# Replacements in a nanobody against a hibiscus cystatin domain

The target was a cystatin domain-containing protein from Hibiscus syriacus, possibly a single domain of it.

Target sequence: MAKAELTIIALSMLAMLFTAVNGQAAGGITAIDAKTSKEAEELGRFAVEEYNKKGNQLQFEQVVQAAQQDTNYFLRIEASDKGEKKTFNTVVQVQSGKKEMLSFT

Starting nanobody, numbered sequentially along the chain: QVQLQESGGGLVQAGGSLRLSCAASEHTSSIYSMGWFRQAPGKEREFVAAIRLSSGSTYYADSVKGRFTISRDNAKRTQYLQMSSLKPEDTAVYYCAADNFPVFSPDPGLYDYWGQGTQVTVSS

The two are predicted to dock like this:
């Protein structure tokens, strides 16, 4: 492997690590600390509220995993359904302060 | 429903090698990571290795790093765990697992789909 090619590979690996540490990636996904992020909690509650508007009666418990890709937030949520704790995955898009639930499964 | 099928387990002498395979059903459209966990009798299930399907990035437990290699055959929706320099302490049931969340985790509680397990026994 040529010296210049090794240098390019090393710089690319460093850039990827730097992006991951800073929570930013070029079109990538950035982890969010679900236990400390108030935004993740707010989006999780929003998703449960939106899901309930469709005739469901979930009670939000917590967000257990969260990630962001551009304007999309991926949330793994614990919520109670008739007293039974269940886990759901949701995607919420936030653009210019407007929230939209894209999926809830 | 995603279904995972392990194969390749067996009995091997210390210092030997085995390759485990895990095939996923044709309905795997939401899977972000595939990986391996293992459980020895009387112990908790522990992380062994995982591969991110989008990037090909790999992750290993410290106890297997340098000895085990995870890989994926993109055409066959099959992942492999190549185990080399096996030790008696590697004896366990090995489980294939899949995660439909976009962030990697070594926590078995965060994996959505599991295979039935395959026994690996390393004799001294």
């Amino acid at each position: 492997m040529a010296k210049a090619e090794l240098t390019i590979i090393a710089l690319s690996m460093l850039a990827m690590l730097f992006t991951a540490v800073n929570g930013q990636a070029a079109g990538g996904i950035t982890a969010i600390d679900a236990k400390t992020s108030k935004e993740a909690e707010e989006l999780g509650r929003f998703a449960v509220e939106e899901y309930n508007k469709k005739g469901n009666q979930l009670q939000f418990e917590q967000v257990v995993q969260a990630a962001q890709q551009d304007t999309n937030y991926f949330l793994r949520i614990e919520a109670s359904d008739k007293g039974e704790k269940k886990t759901f995955n949701t995607v919420v898009q936030v653009q210019s302060g407007k929230k939209e639930m894209l999926s809830f499964t | 429903q995603v279904q995972l099928q392990e194969s390749g387990g067996g009995l091997v002498q210390a210092g030997g090698s085995l390759r485990l395979s895990c095939a996923a059903s044709e309905h795997t459209s939401s899977i972000y990571s595939m990986g391996w966990f293992r459980q020895a009798p009387g112990k908790e299930r522990e992380f062994v290795a995982a591969i991110r399907l989008s990037s090909g990035s790999t992750y290993y437990a410290d106890s297997v790093k340098g000895r085990f290699t995870i890989s994926r055959d993109n055409a066959k929706r099959t992942q492999y765990l190549q185990m080399s320099s096996l030790k008696p302490e590697d004896t366990a049931v090995y489980y294939c697992a899949a995660d439909n969340f976009p962030v990697f985790s070594p926590d078995p509680g965060l994996y959505d789909y599991w295979g039935q397990g395959t026994q690996v026994t390393v004799s001294s």

All structures and binding outcomes here were computed, not measured.

Round 1. F101V shrank an aromatic side chain in the binder's CDR3 loop. The starting design could not be placed reliably on the target, so the contacts of F101 were unknown. If edited this way, the binder was predicted to bind less strongly. Its placement stayed uncertain, offering no explanation, and the start remained the working design.

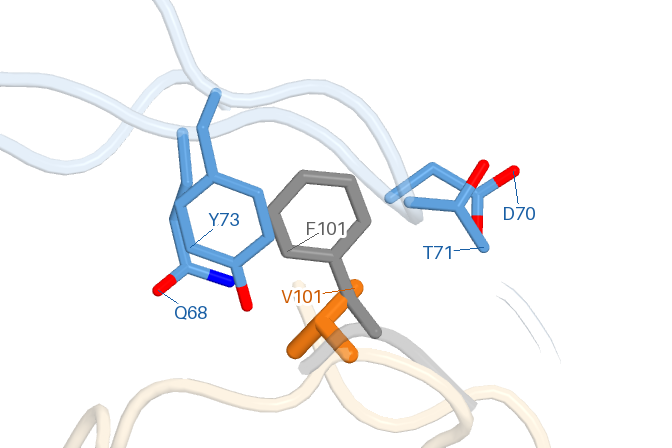
F101V near target Q68, D70, T71 and Y73, with the old binder laid onto the new pose (old side chain gray, new orange, target residues blue). In every panel, a dashed line is a polar contact in that particular model; the text follows the consensus of the predictions, so the two can differ.

Round 2. Consider N100W+P102M, on either side of binder F101, where neither old residue had known contacts. Relative to the working design, predicted affinity was lowered. No dependable pose emerged to say which replacement mattered, and both were dropped.

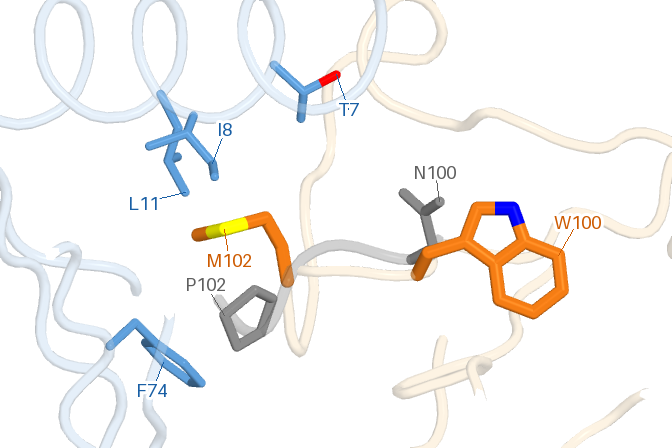
N100W+P102M near target T7, I8, L11 and F74, with the old binder laid onto the new pose.

Round 3. P102N+V103Y put an amide and an aromatic ring at two CDR3 positions with no established partners. The pair weakened predicted binding. The binder again had no settled position, leaving the loss unexplained, and neither replacement was kept.

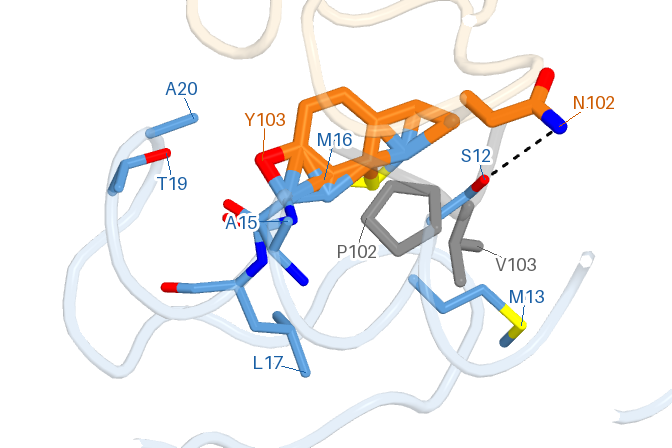
P102N+V103Y near target M13, M16 and L17, with the old binder laid onto the new pose.

Round 4. F101Y+L110E added a hydroxyl and a negative charge to CDR3, where the old contacts were still unknown. With both present, the binder's modelled hold loosened. There was no trustworthy structure to interpret, and the working design stood.

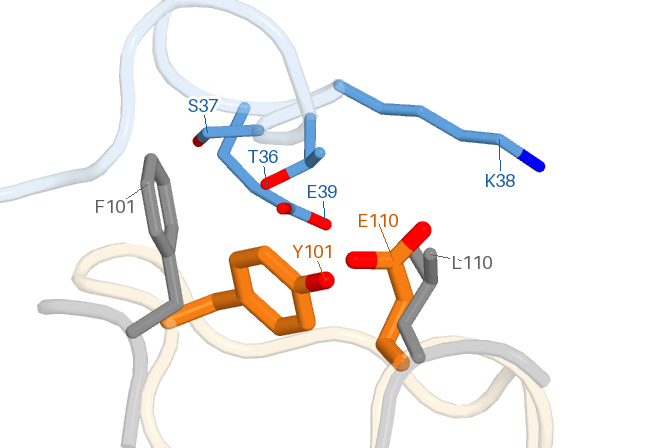
F101Y+L110E near target T36, S37, K38 and E39, with the old binder laid onto the new pose.

Round 5. V103L lengthened a binder side chain of unknown contacts by one carbon. The edited binder was expected to bind more strongly. A credible pose appeared, with L103 resting against target A31 and A67. Alanines leave room for a neighbouring side chain, and leucine probably reached nonpolar surface that valine could not. V103L entered the working design.

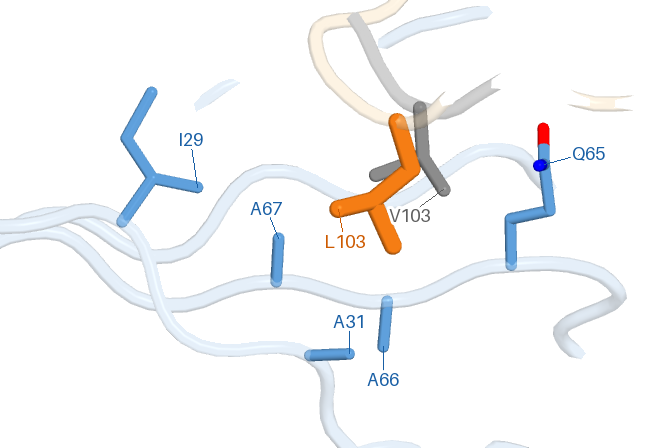
V103L with target I29, A31, Q65, A66 and A67.

Round 6. Consider F101W, enlarging a binder ring that now lay against target Q65, A66, F74, L75 and R76. Predicted affinity fell sharply. The pose became unreliable, perhaps because the larger indole did not fit among those strand residues. F101 stayed.

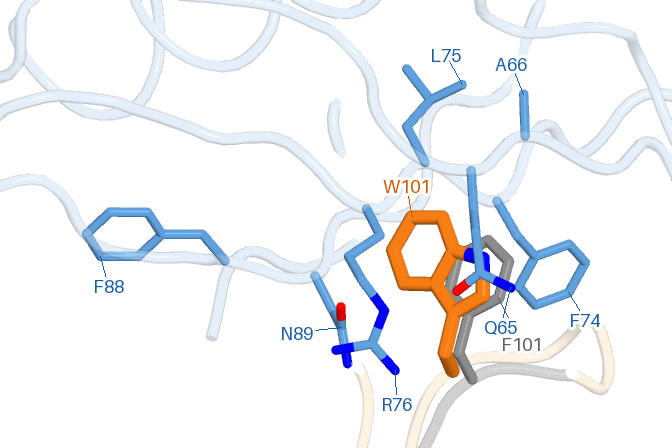
F101W near target Q65, F74, L75 and R76, with the variant laid onto the earlier pose.

Round 7. L103Y exchanged the binder leucine touching target A31 and A67 for an aromatic residue. It greatly weakened computed binding. The variant could not be placed with confidence, suggesting that a long, rigid ring with a polar tip suited this patch poorly. L103 was retained.

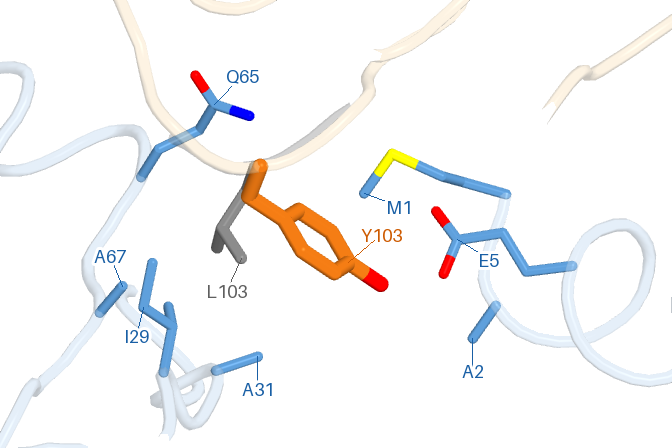
L103Y near target I29, A31, Q65 and A67, with the variant laid onto the earlier pose.

Round 8. R52Y+F101H changed binder R52, a CDR2 residue with no lasting target contact, and F101, which lay on the strands around target F74. With this pair present, the predicted hold loosened greatly. No clear pose survived. A smaller, more polar ring at 101 was the likelier cause, though R52Y could not be excluded. Both were discarded.

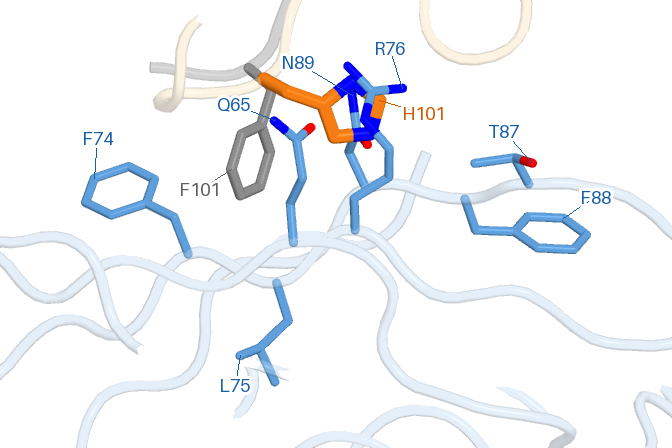
F101H near target Q65, F74, L75 and R76, with the variant laid onto the earlier pose.

Round 9. F101M put a flexible, nonpolar chain in place of the binder ring contacting target Q65, A66, F74, L75 and R76. So edited, the binder was predicted to bind far less strongly. Its pose was lost, implying that the site needed phenylalanine's flat shape as well as its hydrophobicity. The working design was unchanged.

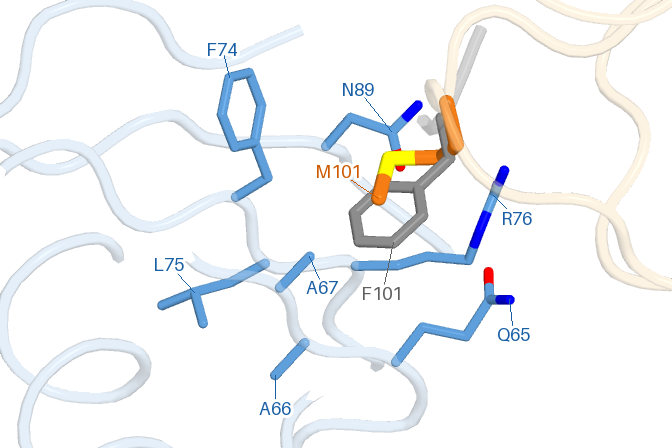
F101M near target Q65, A66, F74 and R76, with the variant laid onto the earlier pose.

Round 10. Consider D107K+L110Y. Binder D107 had no persistent contact, while L110 touched target Q65 and made a backbone hydrogen bond to target R76. Predicted affinity was raised. K107 also lacked a steady partner, but Y110 kept the backbone bond and lay against target V64, R76 and T87. The pose shifted: binder F101 traded target A66 for N89, binder L103 reached target Q65, and binder F104 gained a backbone hydrogen bond to that glutamine. Binder D112 lost its salt bridge to target R76. Tyrosine's broader surface plausibly helped, although neither replacement was tested alone. Both were carried forward.

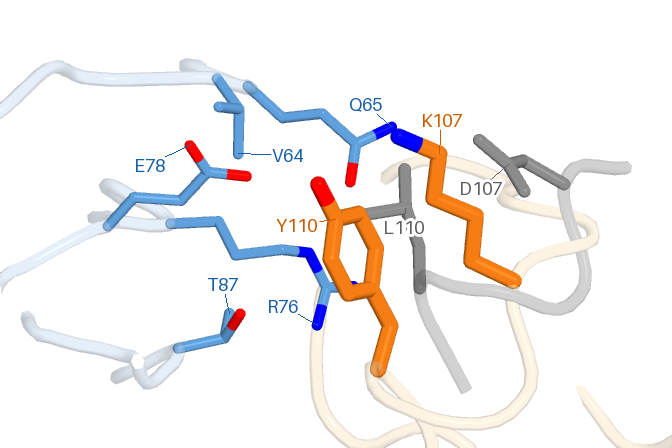
D107K+L110Y with target V64, Q65, R76, E78 and T87.

Round 11. L103S put a small polar residue where the binder's leucine met target A31, Q65 and A67. It severely weakened predicted binding. The placement became doubtful, presumably because serine covered little of the patch. Alongside the valine and tyrosine results, this pointed to a need for leucine's size and shape, and L103 stayed.

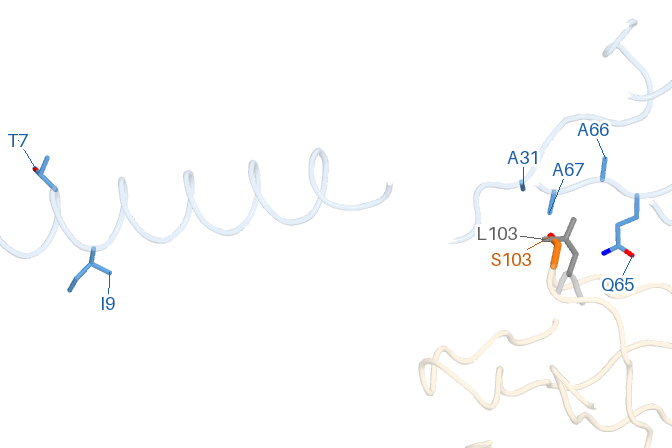
L103S with target A31, Q65, A66 and A67.

Round 12. D99E+P102T lengthened the binder aspartate that formed a salt bridge with target R76 and removed the proline lying against target I29 and F74. With both in place, the modelled hold loosened drastically. No reliable pose remained. A displaced carboxylate or a less constrained loop could each have been responsible, and neither replacement was adopted.

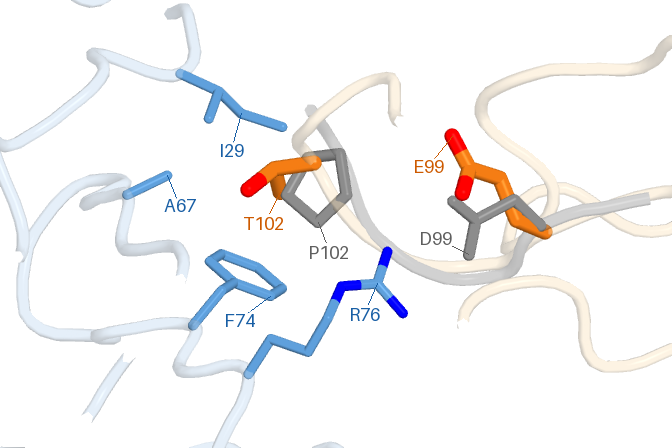
D99E+P102T near target I29, A67, F74 and R76, with the variant laid onto the earlier pose.

Round 13. P102F changed only the binder proline beside target I29 and F74. With this edit, the binder was expected to bind much less strongly. It no longer had a well-defined pose. Proline is compact and restricts the backbone, so it may have held its neighbours F101 and L103 in position, which would fit the earlier paired replacements here too. P102 was kept.

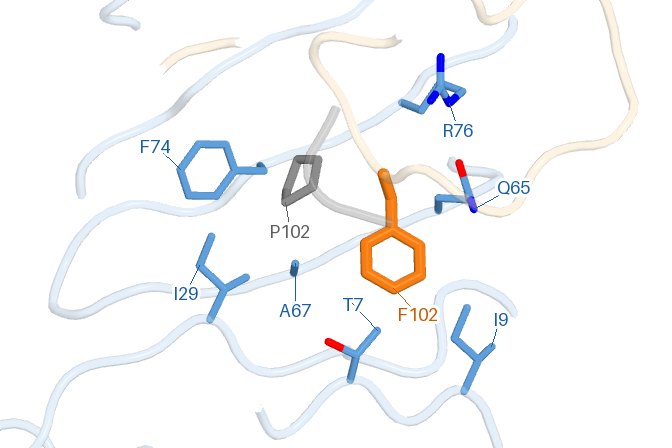
P102F near target I29, A67, F74 and R76, with the variant laid onto the earlier pose.

Round 14. Consider Y110E, at the binder tyrosine that covered target V64, R76 and T87 and hydrogen-bonded to R76 through its backbone. Computed affinity was lowered. E110 kept the backbone bond and the packing against target R76, and added a salt bridge to it, but lost V64 and T87. The charge pair apparently did not repay the lost surface, so Y110 remained.

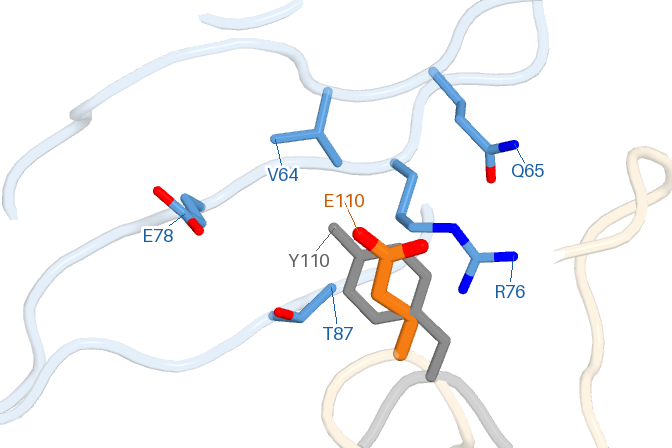
Y110E with target V64, Q65, R76, E78 and T87.

Round 15. F101Y, this time alone, added a hydroxyl to the binder ring set among target Q65, F74, L75, R76 and N89. It weakened predicted binding by a wide margin. The pose became uncertain, suggesting that the site lacked room or a partner for the hydroxyl. The working design kept F101.

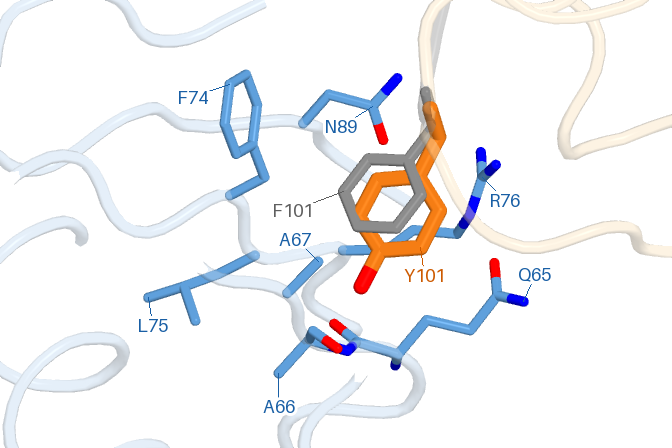
F101Y near target Q65, F74, R76 and N89, with the variant laid onto the earlier pose.

Round 16. D112T replaced a binder aspartate that only grazed target N89. With threonine present, the predicted hold tightened greatly. T112 hydrogen-bonded to target N89 and the pose shifted, giving binder N100 a hydrogen bond to target T105 and binder L103 a backbone hydrogen bond to target R76. The aspartate had lost its salt bridge in round 10, and a neutral hydroxyl probably suited this spot better than an unpaired charge. D112T joined the working design.

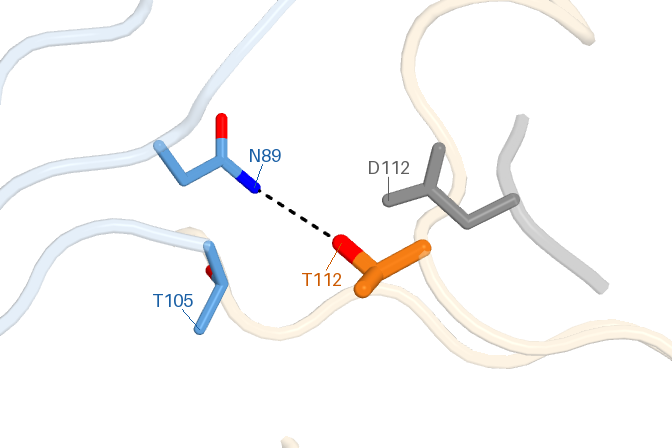
D112T with target N89 and T105.

Round 17. G109A added a methyl group to a binder glycine that just brushed target T87. The edited binder was predicted to bind about as strongly. A109 touched that threonine just as lightly, so the methyl seemed to add little, and G109 was retained.

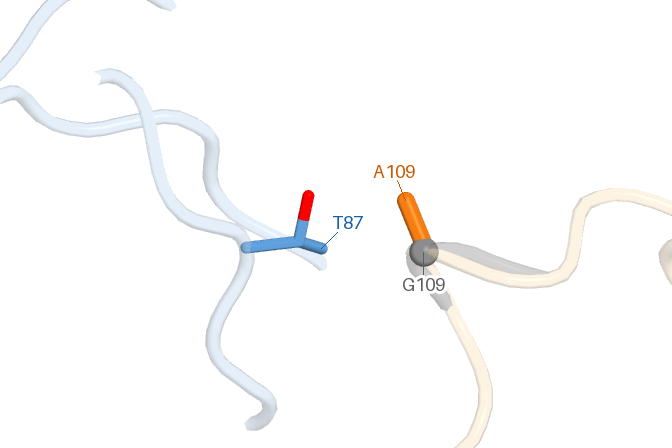
G109A near target T87, with the old binder laid onto the new pose.

The best design was that of round 16, carrying V103L+D107K+L110Y+D112T. It had a confidently modelled interface and was predicted to bind far more strongly than the start.

Final sequence: QVQLQESGGGLVQAGGSLRLSCAASEHTSSIYSMGWFRQAPGKEREFVAAIRLSSGSTYYADSVKGRFTISRDNAKRTQYLQMSSLKPEDTAVYYCAADNFPLFSPKPGYYTYWGQGTQVTVSS

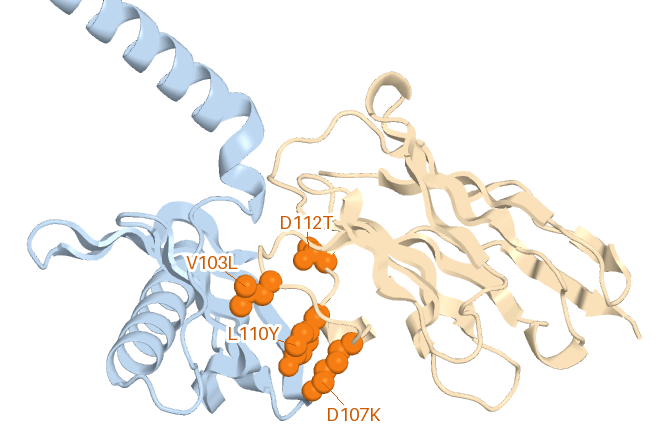
The final complex, with the target pale blue, the binder pale orange and side chains that differ from the start as orange spheres.

For this target, the predictions favored a CDR3 loop laid across the strands around target Q65, F74 and R76. At its centre the binder needed phenylalanine at 101 against those residues, proline at 102 against target I29 and F74, and leucine at 103 against target A31, Q65 and A67. Tyrosine at binder position 110, covering target V64, R76 and T87, was preferred to glutamate.

Around that core, the favored design paired binder D99 with target R76, and used neutral polar side chains, binder N100 and T112, to hydrogen-bond to target N89, with N100 also reaching T105. The backbone of binder L103 and Y110 bonded to target R76, and that of F104 to target Q65. Binder position 109 tolerated alanine, while the contribution of K107 was unresolved.

The predictions argued against every alternative tried at binder positions 101 and 102 (some only in pairs), against valine, serine or tyrosine at 103, against an unpaired acid at 112, and against trading packed surface for a salt bridge at 110.